Tuning an antibody Fv against an Actinomyces polyketide cyclase

The target is a polyketide cyclase from Actinomyces, or possibly one domain of it: MWSTECERTADLPVEVLWETWIKVLSGEIELPQGDRYEPREPVGPGASITMTPAGQDSVEITVTRWEPPHVQADRVSYGGVELTFTHSFMPTQTQGKSVVVTRLDVDGPGADDAGPAIGPRIAEDFPQAIDSLIEAARVDM

The starting Fv, with H: and L: marking its sequentially numbered heavy and light chains and target residues left unprefixed, is: VH: EVQLEESGGGLVTPGGSLRLSCAASGYTFSAILQSWVRQTPEKRLEWVAFIWFRSILISYPDTVKGRFTISRDDAKNTLYLQMSSLQSEDTAMYYCTRDSNDNRRYWGRGTTLTVSS VL: QAVVTQESALTTSPGETVTLTCRSSTGAVTEAQWANWVQEKPDHLFTGLIGATSDRYAGVPVRFSGSLIGGKAALTITGAQTEDEAIYFCALQTIKSMVFGGGTKLTVL

This is the structural model for those sequences.
Amino acid sequence: MWSTECERTADLPVEVLWETWIKVLSGEIELPQGDRYEPREPVGPGASITMTPAGQDSVEITVTRWEPPHVQADRVSYGGVELTFTHSFMPTQTQGKSVVVTRLDVDGPGADDAGPAIGPRIAEDFPQAIDSLIEAARVDM
Amino acid sequence: EVQLEESGGGLVTPGGSLRLSCAASGYTFSAILQSWVRQTPEKRLEWVAFIWFRSILISYPDTVKGRFTISRDDAKNTLYLQMSSLQSEDTAMYYCTRDSNDNRRYWGRGTTLTVSS
Amino acid sequence: QAVVTQESALTTSPGETVTLTCRSSTGAVTEAQWANWVQEKPDHLFTGLIGATSDRYAGVPVRFSGSLIGGKAALTITGAQTEDEAIYFCALQTIKSMVFGGGTKLTVL
């Protein structure tokens, strides 16, 4: 098992961040230099989504967690490993301020080798992706 | 489905260079892993290059590292193998392979490289 | 470097179950060595069968199954057919490498 995460604080309510994220997942909006999402069915638990990273080949992902308005996770597999992306939106003690987390988990046989080999490259986009989501959520308000 | 077609093989003298191409045709799904594998005259299979999705990892065995370079052109659905400093031991049938998002591992029909004086 | 070893040849008959094995010189094969199986038929026709030890690729007949048996990777053909006569290669794979065995020639008489 190998994991990494990126965290940001946003001066926005969780619900605004969640609704903006769902618009991204549904393909209604695209974030600048962000991944493009094309759902094959309405987004929700078990849904298949074609995800296209900027300038890259598409991959098929499957929604595995769906806990509105706080958590959405999706998964892709190759070899003996599974990559799980978890997007979390949590309130803080300060009204109107939220914590946004994007996490990658690499699990399965061989993850101790595969995670360090590929995980950092996958995760280097997390800070920009979160910042773009927050900015899009501000505009959407 | 996907069909893979290698090209660019031929006869080269030791120390020479050659570029192999592998064109994907048909309705293609996203490639998770693309590779070059060779079959020697002794019928041994040897992996010679990996390129993972988003080019997040490229790897080679020590036998070809520094001499071979894998690359891809997604707009053309084409995989490349640039080979330099070729040696007689590089004589083989070269195949491209593609692990695609449709749960299939495709193999091409191969192109022959002969390194001979 | 690991040496991957397979039976050089096996003979079976239509309807019989046959198991091909794949051993590593460095120790027991575990699921972390993502065992792969590929079939070679005449005129250099290669077909991927199994990945990640036991995951059958789409379109591969269900009579082919992959497993770990006694510290070896195994390909089992349950109810072999005459068209299964071929050379079968195993490969042990990680995120960074792949090492092939020498191949097993399966004869179906």

Every structure and effect on binding described here comes from computation, not experiment.

The first candidate combines H:L57→R and L:E31→D, and is predicted to diminish binding sharply. Originally, H:L57 in CDR-H2 rests against helical I118, and L:E31 in CDR-L1 against P109. The variant has no reliable pose, so its contacts are unknown. A charge beside greasy I118 could be costly, as could the shorter reach of aspartate. The starting design remains the running best.

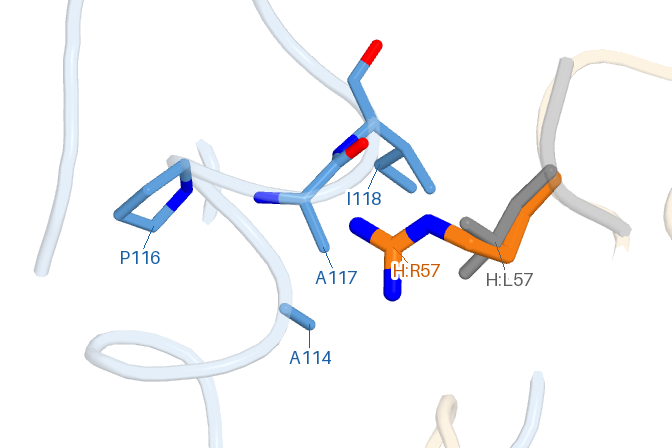
H:L57→R laid onto the earlier pose near A114, A117 and I118, with the old side chain gray, the new one orange and the target blue. Dashes in these pictures mark polar contacts in a single prediction; only those that persist from model to model count as bonds in the text.

H:R54→N with H:D99→N is also predicted to diminish binding greatly. The CDR-H2 arginine lies along P53 and Q56 and forms a salt bridge with D125, which neutral asparagine cannot do. H:D99 in CDR-H3 has no lasting target contact, but could support its loop. The variant cannot be placed with confidence, and either change may be responsible.

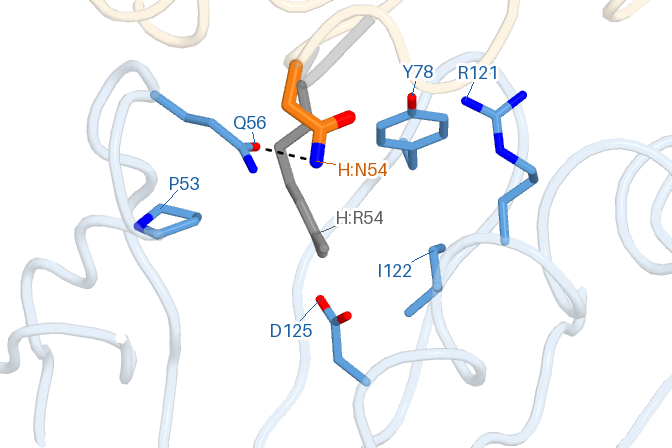
H:R54→N with target P53, Q56 and D125.

Pairing H:F53→L with L:W34→N is predicted to diminish binding severely. H:F53 in CDR-H2 only grazes Q56 and I122, whereas L:W34 in CDR-L1 covers G79 and G80 and hydrogen-bonds to the P109 backbone. Glycines leave backbone exposed for a flat ring to lie on, so losing tryptophan is a plausible cause, though no dependable pose emerges.

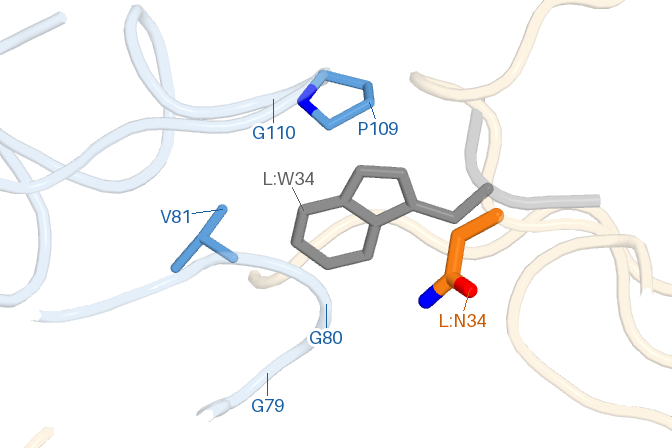
L:W34→N with target G79, G80 and P109.

Next, H:D99→W and L:A32→Q are predicted to diminish binding steeply. The aspartate makes no regular contact, and the CDR-L1 alanine just brushes P109 and G110. Both replacements add bulk and might crowd their surroundings, but the pose is too uncertain to tell.

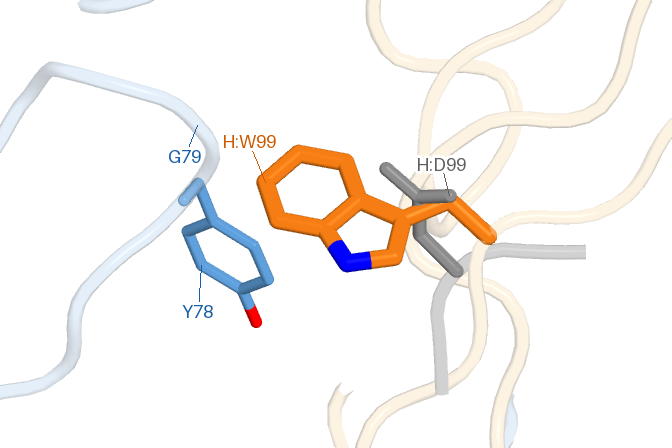
H:D99→W with target Y78 and G79.

With H:S30→W and L:W34→S, binding is predicted to diminish markedly, and the pose is unresolved. H:S30 in CDR-H1 nestles against D57, S58 and V59, hydrogen-bonding to the S58 backbone. Tryptophan may be too large there, while serine at L:34 would leave the glycines largely uncovered.

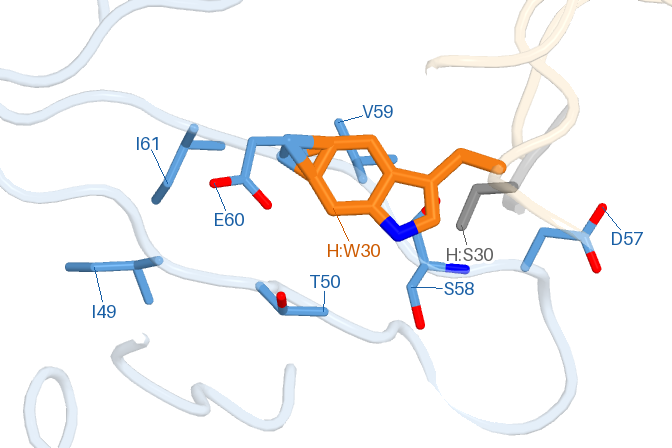
H:S30→W with target D57, S58 and V59.

The candidate carrying H:L33→M and H:D99→F is predicted to diminish binding. CDR-H1 position H:33 makes no sustained contact with either side chain, and the new phenylalanine merely skims G79. These contacts do not explain the decline.

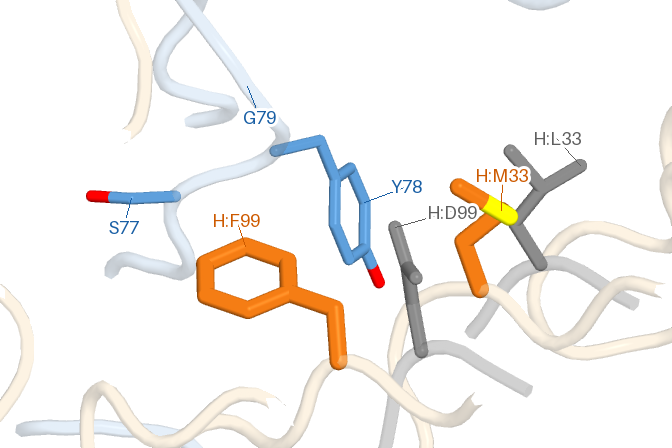
H:D99→F and H:L33→M with target S77, Y78 and G79.

H:D99→E together with L:W34→M is predicted to diminish binding greatly, leaving no trustworthy pose. Glutamate keeps the charge of a residue that is not engaging the target. Methionine stays hydrophobic, but offers neither a ring for the glycines nor a hydrogen-bond donor for P109.

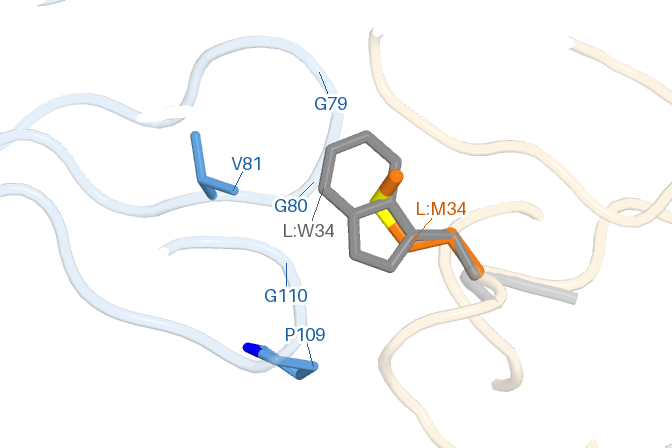
L:W34→M with target G79, G80 and P109.

L:W34→F and L:I95→L are likewise predicted to diminish binding sharply. Phenylalanine is aromatic but smaller than tryptophan and lacks its NH. Leucine branches differently from the CDR-L3 isoleucine that meets A114 and I118. No reliable pose results. The repeated losses suggest that L:W34 needs both breadth and a donor, although it is never changed alone. The starting design is still the running best.

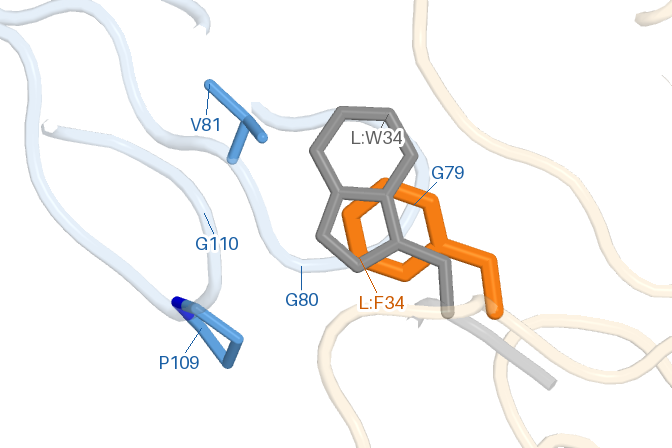
L:W34→F with target G79, G80 and P109.

Combining H:F29→Y and H:F53→H is predicted to boost binding. In CDR-H1, H:F29 has no consistent contact, but tyrosine leans against and hydrogen-bonds to R40 and E60. H:H53 replaces a glancing touch with contacts to P53, D57, V59 and Y78, including hydrogen bonds to Y78 and the D57 backbone. H:I56 also reaches Y78. Both changes keep a ring while adding polar atoms, which plausibly suits this partly polar surface. This candidate becomes the running best.

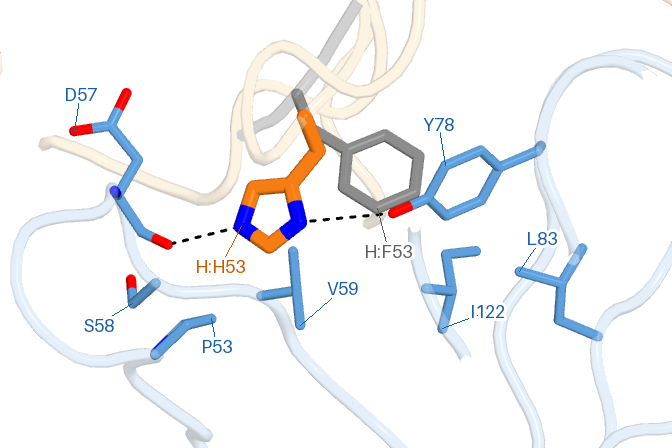
H:F53→H with target P53, D57, V59 and Y78.

H:R54→G with H:N101→F is predicted to boost binding further. Glycine surrenders the arginine's salt bridges, here to D35 and D125, and only brushes Q56. In CDR-H3, phenylalanine loses the asparagine's hydrogen bond to the E60 backbone but extends its contacts from V59 and E60 to V76. Meanwhile H:W52 gains G79, L:I95 gains Y78, and H:H53 leaves P53 and trades its Y78 hydrogen bond for one to the S58 backbone. Covering the strand valines may outweigh the lost polar contacts. Both changes enter the running best.

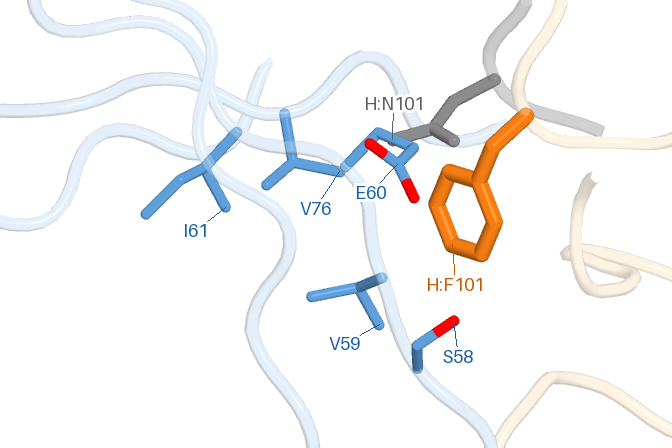
H:N101→F with target V59, E60 and V76.

The pair H:G54→R and H:D102→G is predicted to diminish binding. Arginine recovers both salt bridges, yet H:H53 loses its packing with D57 and its S58 hydrogen bond, and L:I95 leaves Y78. CDR-H3 position H:102 has no stable contact before or after, though glycine could loosen the loop. Extra salt bridges do not guarantee a better predicted interface.

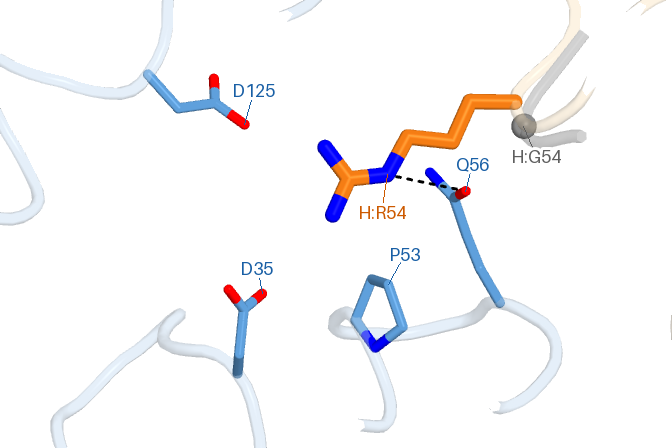
H:G54→R with target D35, P53, Q56 and D125.

Binding is predicted to diminish with H:G54→P and H:I56→L. Proline picks up I122, but leucine only grazes R121, where isoleucine contacts Y78, I118, R121 and I122. H:H53 also loses its hold on D57, while H:Y27 and H:S30 form new contacts in that loop. Isoleucine's shape may fit the helix better, or rigid proline may displace CDR-H2.

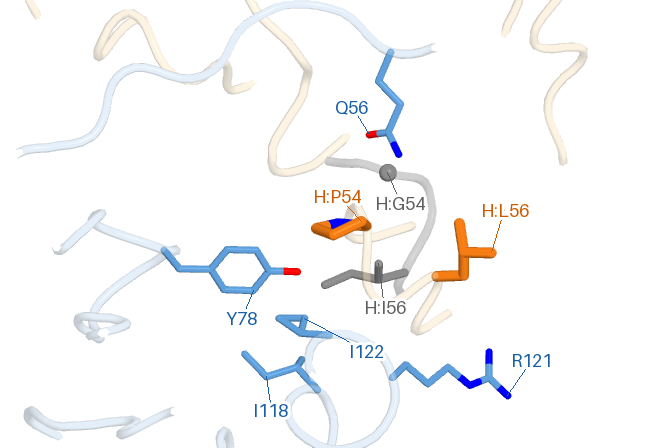
H:I56→L and H:G54→P with target Y78, I118, R121 and I122.

H:S30→G and H:I32→N are predicted to leave binding essentially unchanged. Glycine forfeits the serine's hydrogen bonds to S58, and H:H53 loses its own. However, asparagine in CDR-H1 keeps the Y78 contact and bonds to the S77 backbone, while H:A31 and H:D74 gain hydrogen bonds to D57. Gains and losses may cancel, and the running best stands.

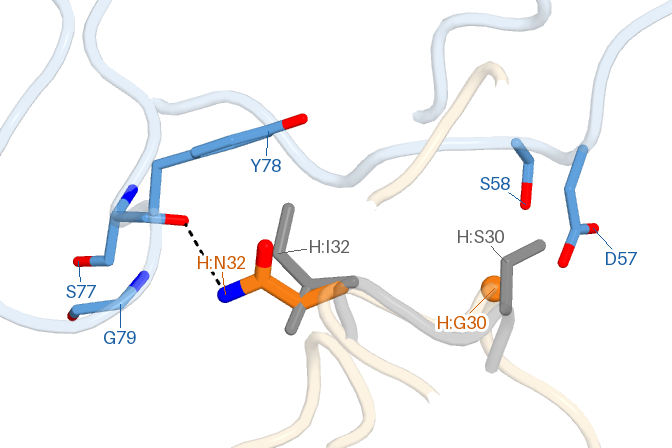
H:I32→N and H:S30→G with target D57, S58, S77 and Y78.

Together, H:I32→L and L:D55→N are predicted to boost binding. Leucine sits against Y78 as isoleucine does, CDR-L2 position L:55 makes no persistent contact in either form, and H:I56 loses Y78. The contacts leave the gain unexplained, but the candidate becomes the running best.

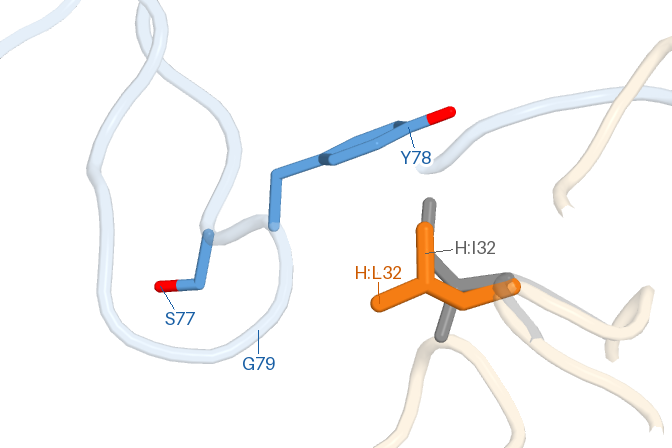
H:I32→L with target S77, Y78 and G79.

H:S30→R with L:I95→Y is predicted to diminish binding substantially. Arginine forms a salt bridge with E60 but approaches positively charged R40 and loses the serine's hydrogen bonds, while H:Y29 no longer packs with R40 or E60. Tyrosine keeps A114 but exchanges Y78 and I118 for D113 and A117. Both side chains may be too large for their sites.

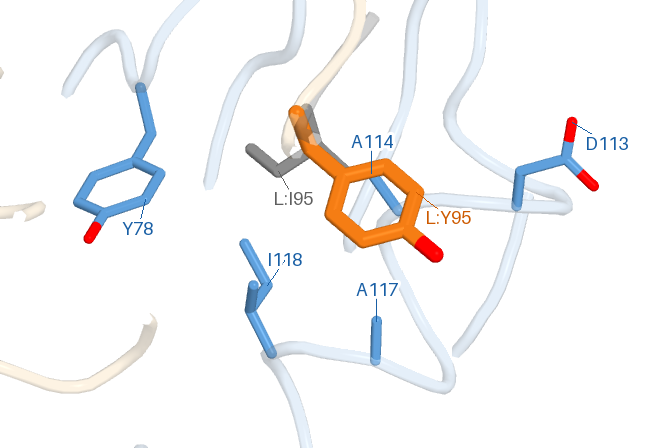
L:I95→Y with target Y78, D113, A114, A117 and I118.

The best design overall carries H:F29→Y, H:I32→L, H:F53→H, H:R54→G, H:N101→F and L:D55→N. Its interface is confidently modelled, and it is predicted to bind far better than the start: VH: EVQLEESGGGLVTPGGSLRLSCAASGYTYSALLQSWVRQTPEKRLEWVAFIWHGSILISYPDTVKGRFTISRDDAKNTLYLQMSSLQSEDTAMYYCTRDSFDNRRYWGRGTTLTVSS VL: QAVVTQESALTTSPGETVTLTCRSSTGAVTEAQWANWVQEKPDHLFTGLIGATSNRYAGVPVRFSGSLIGGKAALTITGAQTEDEAIYFCALQTIKSMVFGGGTKLTVL

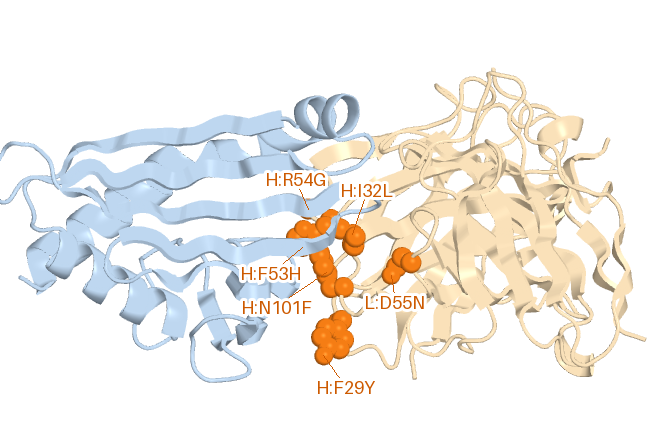
The whole final complex, with the target pale blue, the binder pale orange and side chains that differ from the start as orange spheres.

Bearing in mind that every change is tested in a pair, the predictions favor polar rings and small side chains along the target's D57–E60 stretch: tyrosine at H:29 beside R40 and E60, histidine at H:53 bonding to the backbone, and a compact residue such as serine at H:30. Framework H:R72 supplies a salt bridge to D57. They favor phenylalanine at H:101 over V59 and V76, and tryptophan at L:34 across G79 and G80, bonding to P109. Around Y78 and the helical face from A114 to I122, they favor H:L32, H:W52, H:I56, H:L57 and L:I95, with glycine at H:54 in this setting.

The predictions argue against replacing L:W34, adding bulk at H:30 or L:95, putting charge beside I118, or altering H:D99 despite its lack of contacts. Even isoleucine-to-leucine swaps at H:56 and L:95 deserve caution, as do salt bridges gained at the expense of neighboring contacts.